The target is replication factor A protein 3 from land plants (Embryophyta).

Target sequence: MADISNPRPMVNSKLLKNYMGRRVTTVVKVARTEGGNVVGELPDGAPITVKQAPQHVAAQSQFMEVIGVVEGDRSLRAETCTSFGDNFDMSTYNDLCQLANIENRECFV

Starting nanobody binder, numbered sequentially along the chain: QLQLVESGGGLVQAGGSMRLSCAASRNQDFLPVGWHRQAPGKQRELVAKILLDVIYYADSVKGRFTISRDNTKNTVYLQMNSLKVEDTAVYYCAATERRGLRLYWGQGTQVTVSS

Structure prediction before any mutation:
Amino acid sequence: MADISNPRPMVNSKLLKNYMGRRVTTVVKVARTEGGNVVGELPDGAPITVKQAPQHVAAQSQFMEVIGVVEGDRSLRAETCTSFGDNFDMSTYNDLCQLANIENRECFV
Amino acid sequence: QLQLVESGGGLVQAGGSMRLSCAASRNQDFLPVGWHRQAPGKQRELVAKILLDVIYYADSVKGRFTISRDNTKNTVYLQMNSLKVEDTAVYYCAATERRGLRLYWGQGTQVTVSS
């Protein structure tokens, strides 16, 4: 999950703009489903719409991992979704998104 | 099932010191480990945590509290110095499994700081 050697970076909303059109991983706190989409919150609390998200996975629990392509500031197109249960530590996930970004910058600076 | 057990709480005079311990029931690779506290009538707040090699402290405890871990004993410690009445709270150990980031809480230990 927190494997920074994976080419799919872990993102929160502040990182999405860096990955427009690219494959990322994140976790969404599911709020509702709307016509084939899942609406929820990213790890830093910002709203997100996940297109082509399987509704049955979104219904399983509050937290859903999404591997997908960034299509907008608040939009992902899902490729793979996995239920992460109701006891997922979103605060730590958000911290890991930020720490991975800081370590990468320091390596290049 | 994973259990976290806190110990070391009790009554202490202001200006004193106290050390809390949190033992995990099995050897597990925890990504963050830390301490939260909840004073009467207030929300639970982060006190300190270790995430990878990074240590975080709440501003209210910086310079007075030190978090550490002993991986050989699956134990996390909170050394609390220069205690204030405002530090009175139930202190909870928290840990998150690396795989899946599932969050676990202890049952809490009372710390009471008297003037």
């Amino acid at each position: 999950m927190a494997d920074i050697s994976n080419p799919r970076p872990m993102v929160n909303s502040k990182l999405l703009k860096n990955y427009m059109g690219r494959r990322v991983t994140t976790v969404v706190k599911v709020a509702r489903t709307e016509g084939g989409n899942v609406v929820g919150e990213l790890p830093d609390g910002a709203p997100i719409t996940v297109k082509q998200a399987p509704q049955h996975v979104a219904a399983q629990s509050q937290f859903m991992e999404v591997i997908g392509v960034v299509e907008g500031d608040r939009s992902l197109r899902a490729e793979t979704c996995t239920s992460f249960g109701d006891n997922f530590d979103m605060s730590t996930y958000n911290d890991l998104c930020q720490l991975a970004n800081i370590e990468n910058r320091e390596c290049f600076v | 099932q994973l259990q976290l057990v806190e110990s070391g709480g009790g009554l202490v005079q202001a200006g004193g010191s106290m050390r809390l311990s949190c033992a995990a029931s099995r050897n597990q690779d925890f990504l963050p480990v830390g301490w939260h506290r909840q004073a009467p009538g207030k929300q639970r707040e982060l006190v300190a945590k270790i995430l990878l090699d990074v240590i975080y402290y709440a501003d209210s405890v910086k310079g007075r509290f030190t978090i550490s871990r002993d991986n050989t004993k699956n134990t996390v410690y909170l050394q609390m110095n220069s205690l204030k009445v405002e530090d009175t709270a139930v202190y909870y150990c928290a840990a998150t499994e690396r795989r899946g980031l599932r969050l676990y809480w202890g049952q809490g230990t009372q710390v009471t700081v008297s003037s």

All structures and binding outcomes here are computed, not measured.

## Candidate 1

Binder Leu101 rests against target Phe88, Tyr93 and Leu96, and its backbone hydrogen-bonds to that of target Asp89. Would Leu101 to Ile be a step backward?

Yes, predicted binding worsens sharply, and no reliable pose emerges. Isoleucine is equally hydrophobic but branches nearer the backbone, so shape probably matters here.

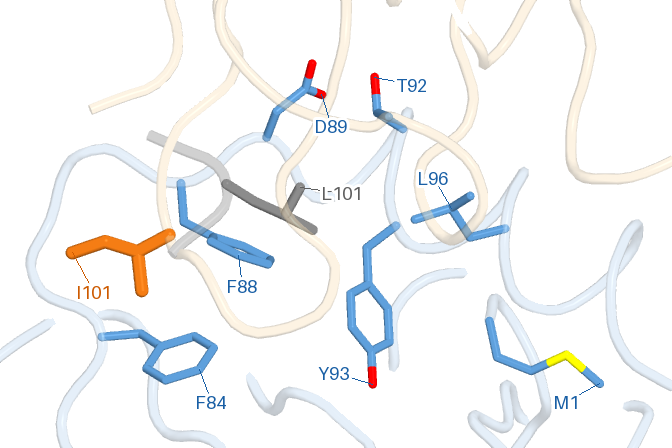
Leu101 to Ile, with the old side chain gray, the new one orange, and target residues including Phe88, Tyr93 and Leu96 blue. Each close-up shows one of several predicted models, with close polar atoms joined by dashes; the text counts only contacts that most of the models share.

## Candidate 2

Binder Leu103 shares a backbone hydrogen bond with target Asn87 and touches target Asp89. What happens to affinity with Leu103 to Lys?

Predicted affinity rises, making this the best design so far. Lysine keeps a backbone hydrogen bond to Asn87 and the contact with Asp89, whose negative charge likely suits a positive neighbor.

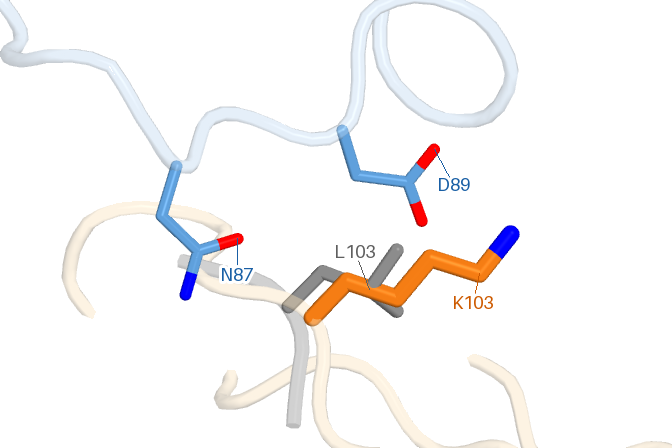
Leu103 to Lys beside target Asn87 and Asp89.

## Candidate 3

Binder Pro32 touches target Thr92, while binder Leu51 lies against target Asp95 and Leu99. Would you agree that Pro32 to His with Leu51 to Gln beats the best design so far?

Disagree; it is predicted to bind far worse and cannot be placed reliably. Polar glutamine may suit Leu99 poorly, though histidine could also contribute.

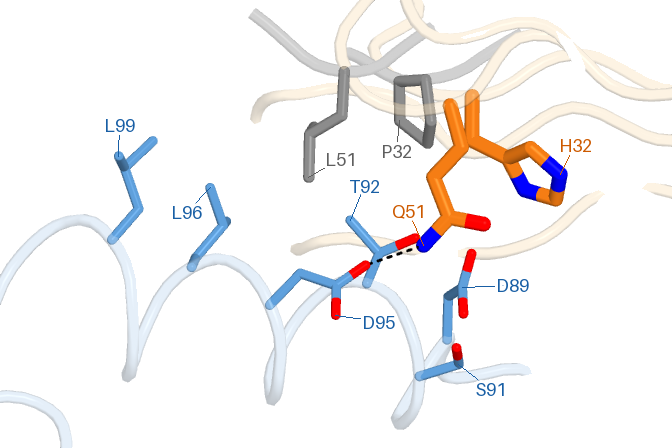
Pro32 to His and Leu51 to Gln near target Thr92, Asp95 and Leu99.

## Candidate 4

Binder Leu31 contacts target Leu96; binder Glu97 and Arg98 have no steady partners on the target. Are Leu31 to Val, Glu97 to Leu and Arg98 to Met together a gain, loss or wash?

A predicted loss. Val31 only grazes target Thr92, and the other two remain unengaged. The shorter side chain's lost hydrophobic contact is a plausible cause, though it is not tested alone.

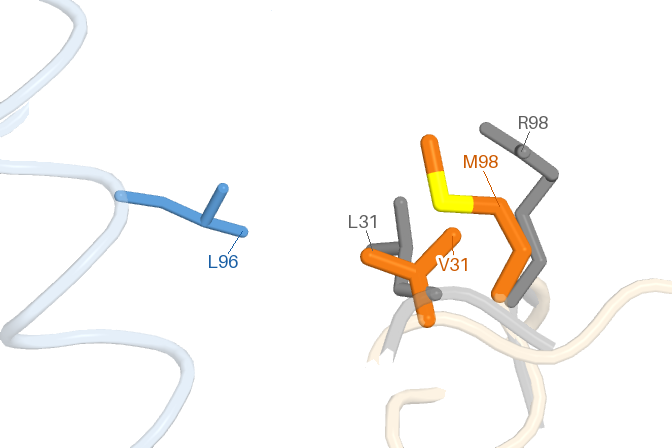
Leu31 to Val and Arg98 to Met, with target Leu96.

## Candidate 5

Binder Leu101 now nestles against target Phe88 and Tyr93, still backbone-bonded to Asp89. Would Leu101 to Gln set the binder back?

Yes, modelled binding worsens greatly, leaving no dependable pose. A polar amide is probably a poor replacement for leucine against two aromatic rings.

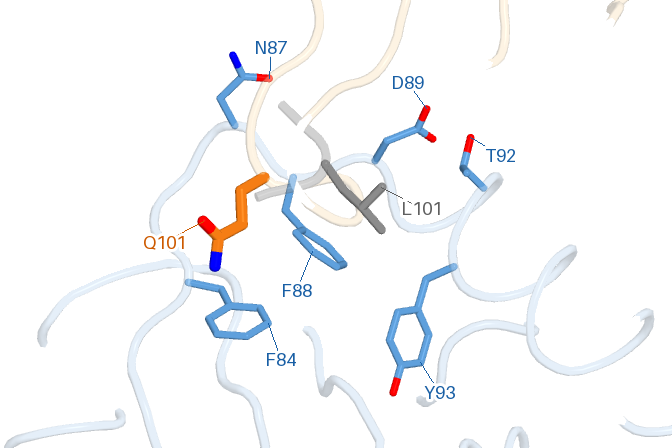
Leu101 to Gln overlaid on the earlier pose, near target Phe88 and Tyr93.

## Candidate 6

Binder Arg102 brushes target Asn87, while binder Val33 and Arg98 make no lasting target contact. How does affinity respond to Val33 to Glu, Arg98 to Met and Arg102 to Lys?

Computed affinity falls. Lys102 sits more fully against Asn87, and the others still lack steady partners, so the contacts do not explain the decline.

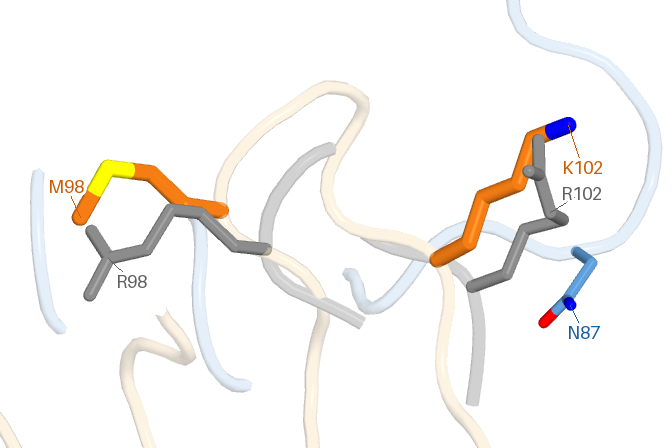
Arg102 to Lys and Arg98 to Met, with target Asn87.

## Candidate 7

Binder Lys49 forms a salt bridge with target Asp95, and binder Leu101 and Lys103 hold the target's Asn87–Asp89 loop. Suppose Lys49 to Ser, Leu101 to Gly and Lys103 to His are claimed to improve binding. Agree or disagree?

Disagree; predicted binding is much worse, with no trustworthy pose. Losing a charge pair, leucine's packing and the positive charge beside Asp89 could each matter.

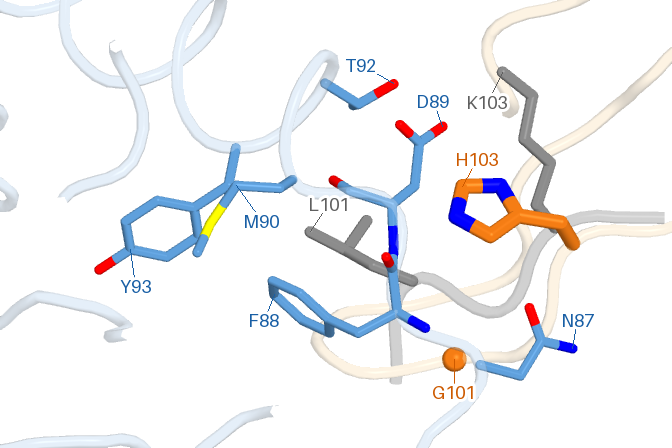
Leu101 to Gly and Lys103 to His overlaid on the earlier pose, near target Asn87, Phe88 and Asp89.

## Candidate 8

Binder Thr96 touches and hydrogen-bonds to target Asp89. Is Thr96 to Tyr a gain, loss or wash?

A large predicted loss, with the binder's placement uncertain. Tyrosine retains a hydroxyl, but its bulky ring probably carries that group too far out to preserve the bond.

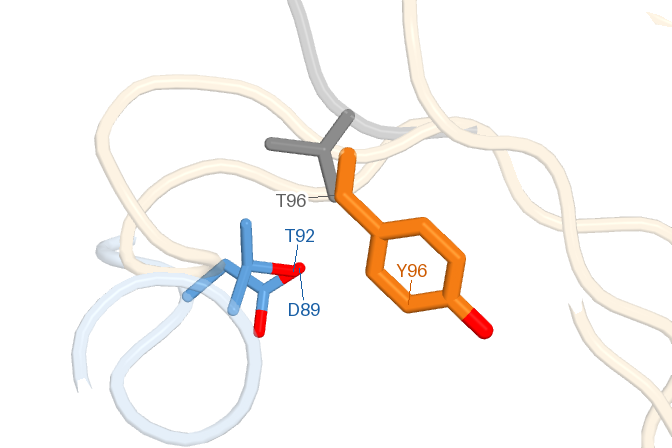
Thr96 to Tyr overlaid on the earlier pose, near target Asp89 and Thr92.

## Candidate 9

Binder Leu51 meets target Asp95 and Leu99; binder Thr96 and Leu101 both hydrogen-bond to target Asp89. Would Leu51 to Ile, Thr96 to Asp and Leu101 to Asp be a step backward?

Yes, expected binding worsens drastically, and no convincing pose remains. The two new negative charges may repel Asp89 while sacrificing packing against the target's aromatic rings. Isoleucine's effect cannot be separated.

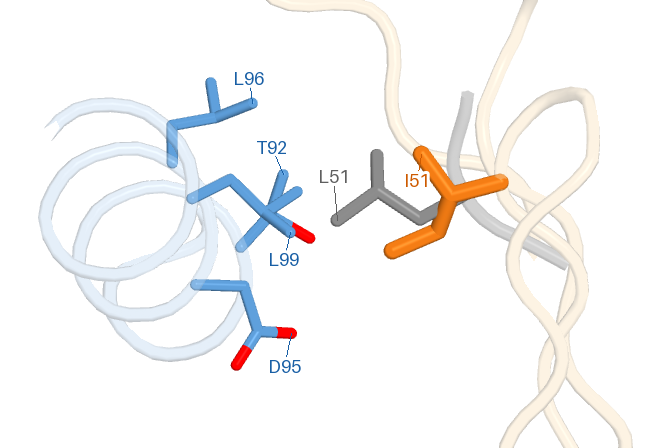
Leu51 to Ile overlaid on the earlier pose, near target Asp95 and Leu99.

## Candidate 10

Binder Gln28 has no stable target contact, and binder Arg102 only skims target Asn87. What happens to affinity with Gln28 to Val and Arg102 to Lys?

Predicted affinity falls steeply, and the pose becomes unreliable. The sparse original contacts offer no explanation.

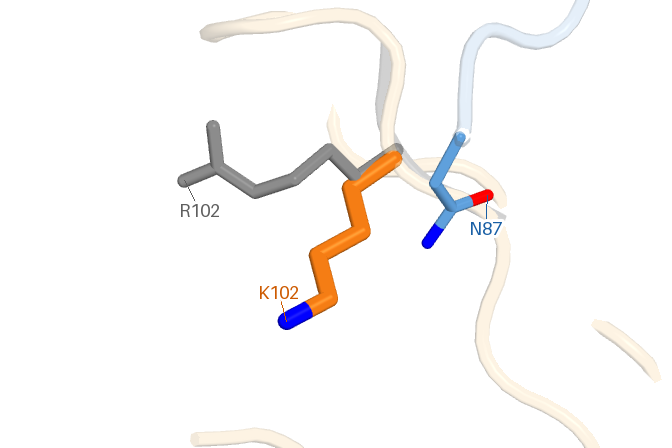
Arg102 to Lys overlaid on the earlier pose, beside target Asn87.

## Candidate 11

Binder Leu51 contacts target Asp95 and Leu99, and binder Lys103 engages target Asn87 and Asp89. Would you agree that Leu51 to Gln with Lys103 to Leu makes a better binder?

Disagree; modelled binding is far worse, without a credible pose. This undoes the helpful lysine substitution, and glutamine may again weaken hydrophobic packing.

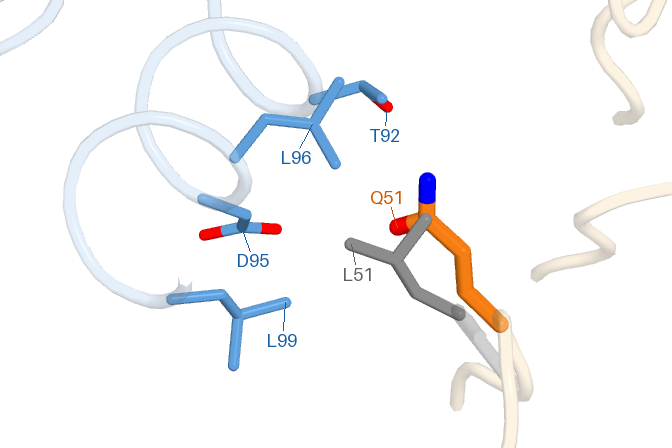
Leu51 to Gln overlaid on the earlier pose, near target Asp95 and Leu99.

## Candidate 12

Binder Leu52 just reaches target Leu99, while binder Leu101 sits against target Phe88 and Tyr93. Is Leu52 to Phe with Leu101 to Val a gain, loss or wash?

A heavy predicted loss, with no secure placement. Valine branches near the backbone like isoleucine and may fit position 101 just as poorly, though phenylalanine's bulk could contribute.

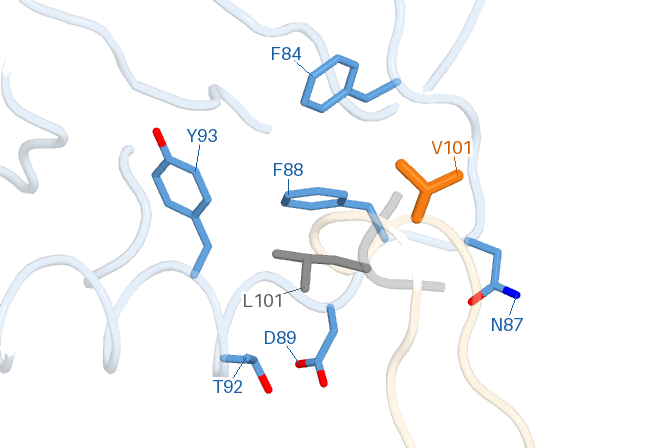
Leu101 to Val overlaid on the earlier pose, near target Phe88 and Tyr93.

## Candidate 13

Binder Pro32 rests on target Thr92, binder Arg99 lacks steady target contact, and binder Arg102 grazes target Asn87. Would Pro32 to Gln, Arg99 to Ile and Arg102 to Lys be a step backward?

No, a predicted step forward, and all three join Lys103 in the best design so far. Gln32 adds a hydrogen bond to Thr92, Lys102 settles against Asn87, and Ile99 remains unengaged. Binder Lys103 also gains a salt bridge with target Asp89. These polar bonds may explain the improvement, but no single substitution can take credit.

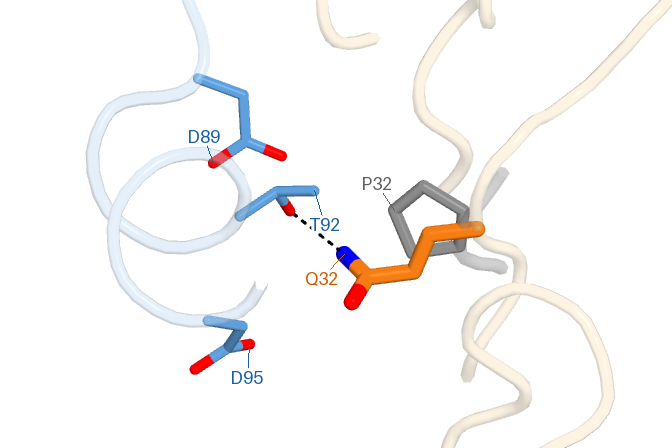
Pro32 to Gln near target Asp89, Thr92 and Asp95.

## Candidate 14

Binder Leu51 touches target Asp95 and Leu99, while binder Leu101 and Lys102 cover target Phe88, Tyr93 and Asn87. Where does affinity go with Leu51 to Arg, Leu101 to Val and Lys102 to Arg?

Computed affinity drops sharply, and the binder cannot be positioned with confidence. Earlier results make the loss of Leu101 a likely cause, though arginine may also fit poorly beside Leu99.

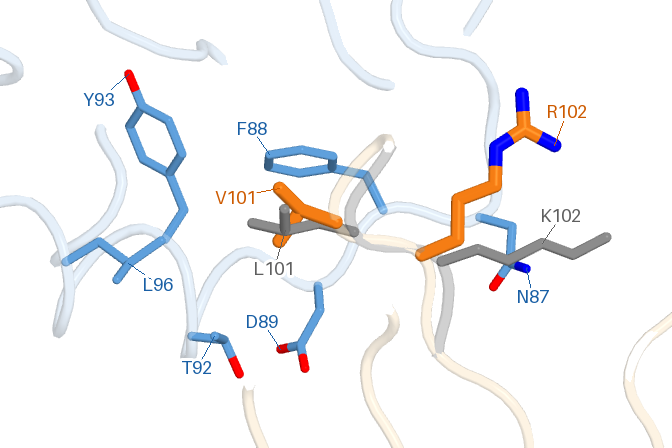
Leu101 to Val and Lys102 to Arg near target Asn87, Phe88 and Tyr93.

## Candidate 15

Binder Thr96 hydrogen-bonds to target Asp89, and binder Leu101 leans on target Phe88 and Tyr93. Would you agree that Thr96 to Val with Leu101 to Asn improves on the best design so far?

Disagree; it is expected to bind far worse and has no reliable pose. Valine lacks threonine's hydroxyl, and asparagine brings polarity to an aromatic patch. Either could be responsible.

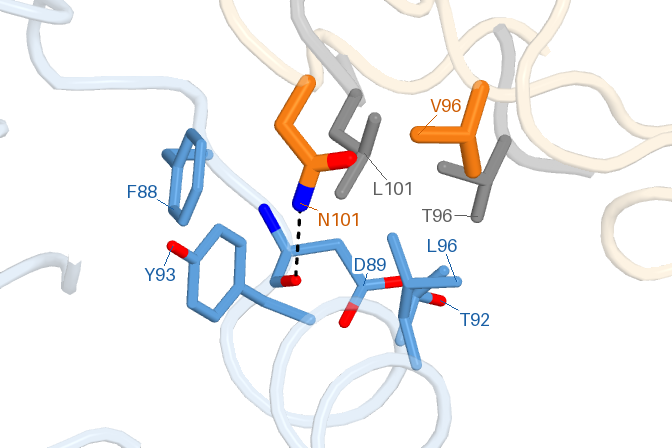
Thr96 to Val and Leu101 to Asn near target Phe88, Asp89 and Tyr93.

## Candidate 16

Binder Leu51 lies against target Asp95 and Leu99, and binder Lys102 against target Asn87. Is Leu51 to Val with Lys102 to Arg a gain, loss or wash?

A predicted gain, and both are kept. Val51 retains the Asp95 contact and Arg102 the Asn87 contact. Binder Leu52 now meets target Leu96, and binder Val54 meets Leu99, although binder Gln32 loses its hydrogen bond to target Thr92. The smaller valine may let its neighbors approach the target helix, but its effect is not isolated.

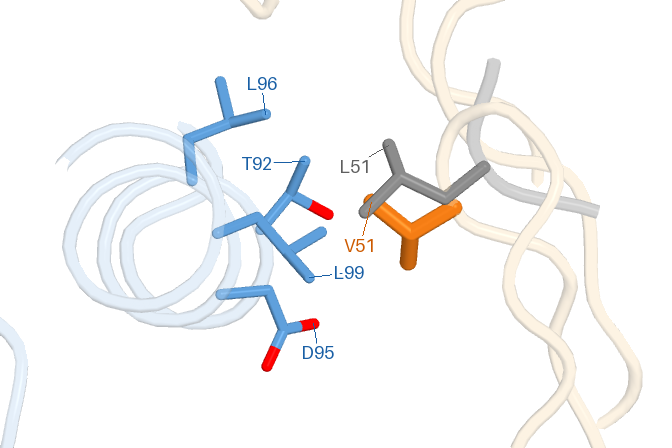
Leu51 to Val near target Asp95, Leu96 and Leu99.

## What the target wants

The best design overall is candidate 16: QLQLVESGGGLVQAGGSMRLSCAASRNQDFLQVGWHRQAPGKQRELVAKIVLDVIYYADSVKGRFTISRDNTKNTVYLQMNSLKVEDTAVYYCAATERIGLRKYWGQGTQVTVSS

It differs from the start by Pro32 to Gln, Leu51 to Val, Arg99 to Ile and Leu103 to Lys. Its predicted binding is far better, with moderate confidence in the modelled interface.

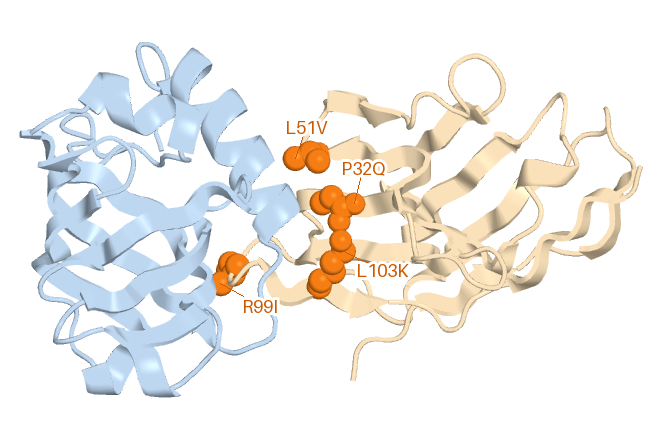
The final complex, with the target pale blue, the binder pale orange and side chains that differ from the start as orange spheres.

Along the target's Asn87–Asp89 loop, the predictions favor a binder CDR3 loop that makes backbone hydrogen bonds and places Leu101 against target Phe88 and Tyr93. Beside target Asp89, they favor the small, hydroxyl-bearing Thr96 and the positive Lys103 in the binder. Both arginine and lysine appear at binder position 102 in improved designs.

Along the target helix, they favor keeping binder Lys49 paired with target Asp95, and binder Gln32 against target Thr92. Aliphatic binder residues Leu31, Leu52 and Val54 cover target Leu96 and Leu99, with compact Val51 alongside.

The predictions disfavor replacing binder Leu101, even with isoleucine, or putting a bulky ring at binder position 96. Long polar or charged residues at binder position 51 and a shorter side chain at 31 also look unfavorable, though that evidence comes only from combined substitutions.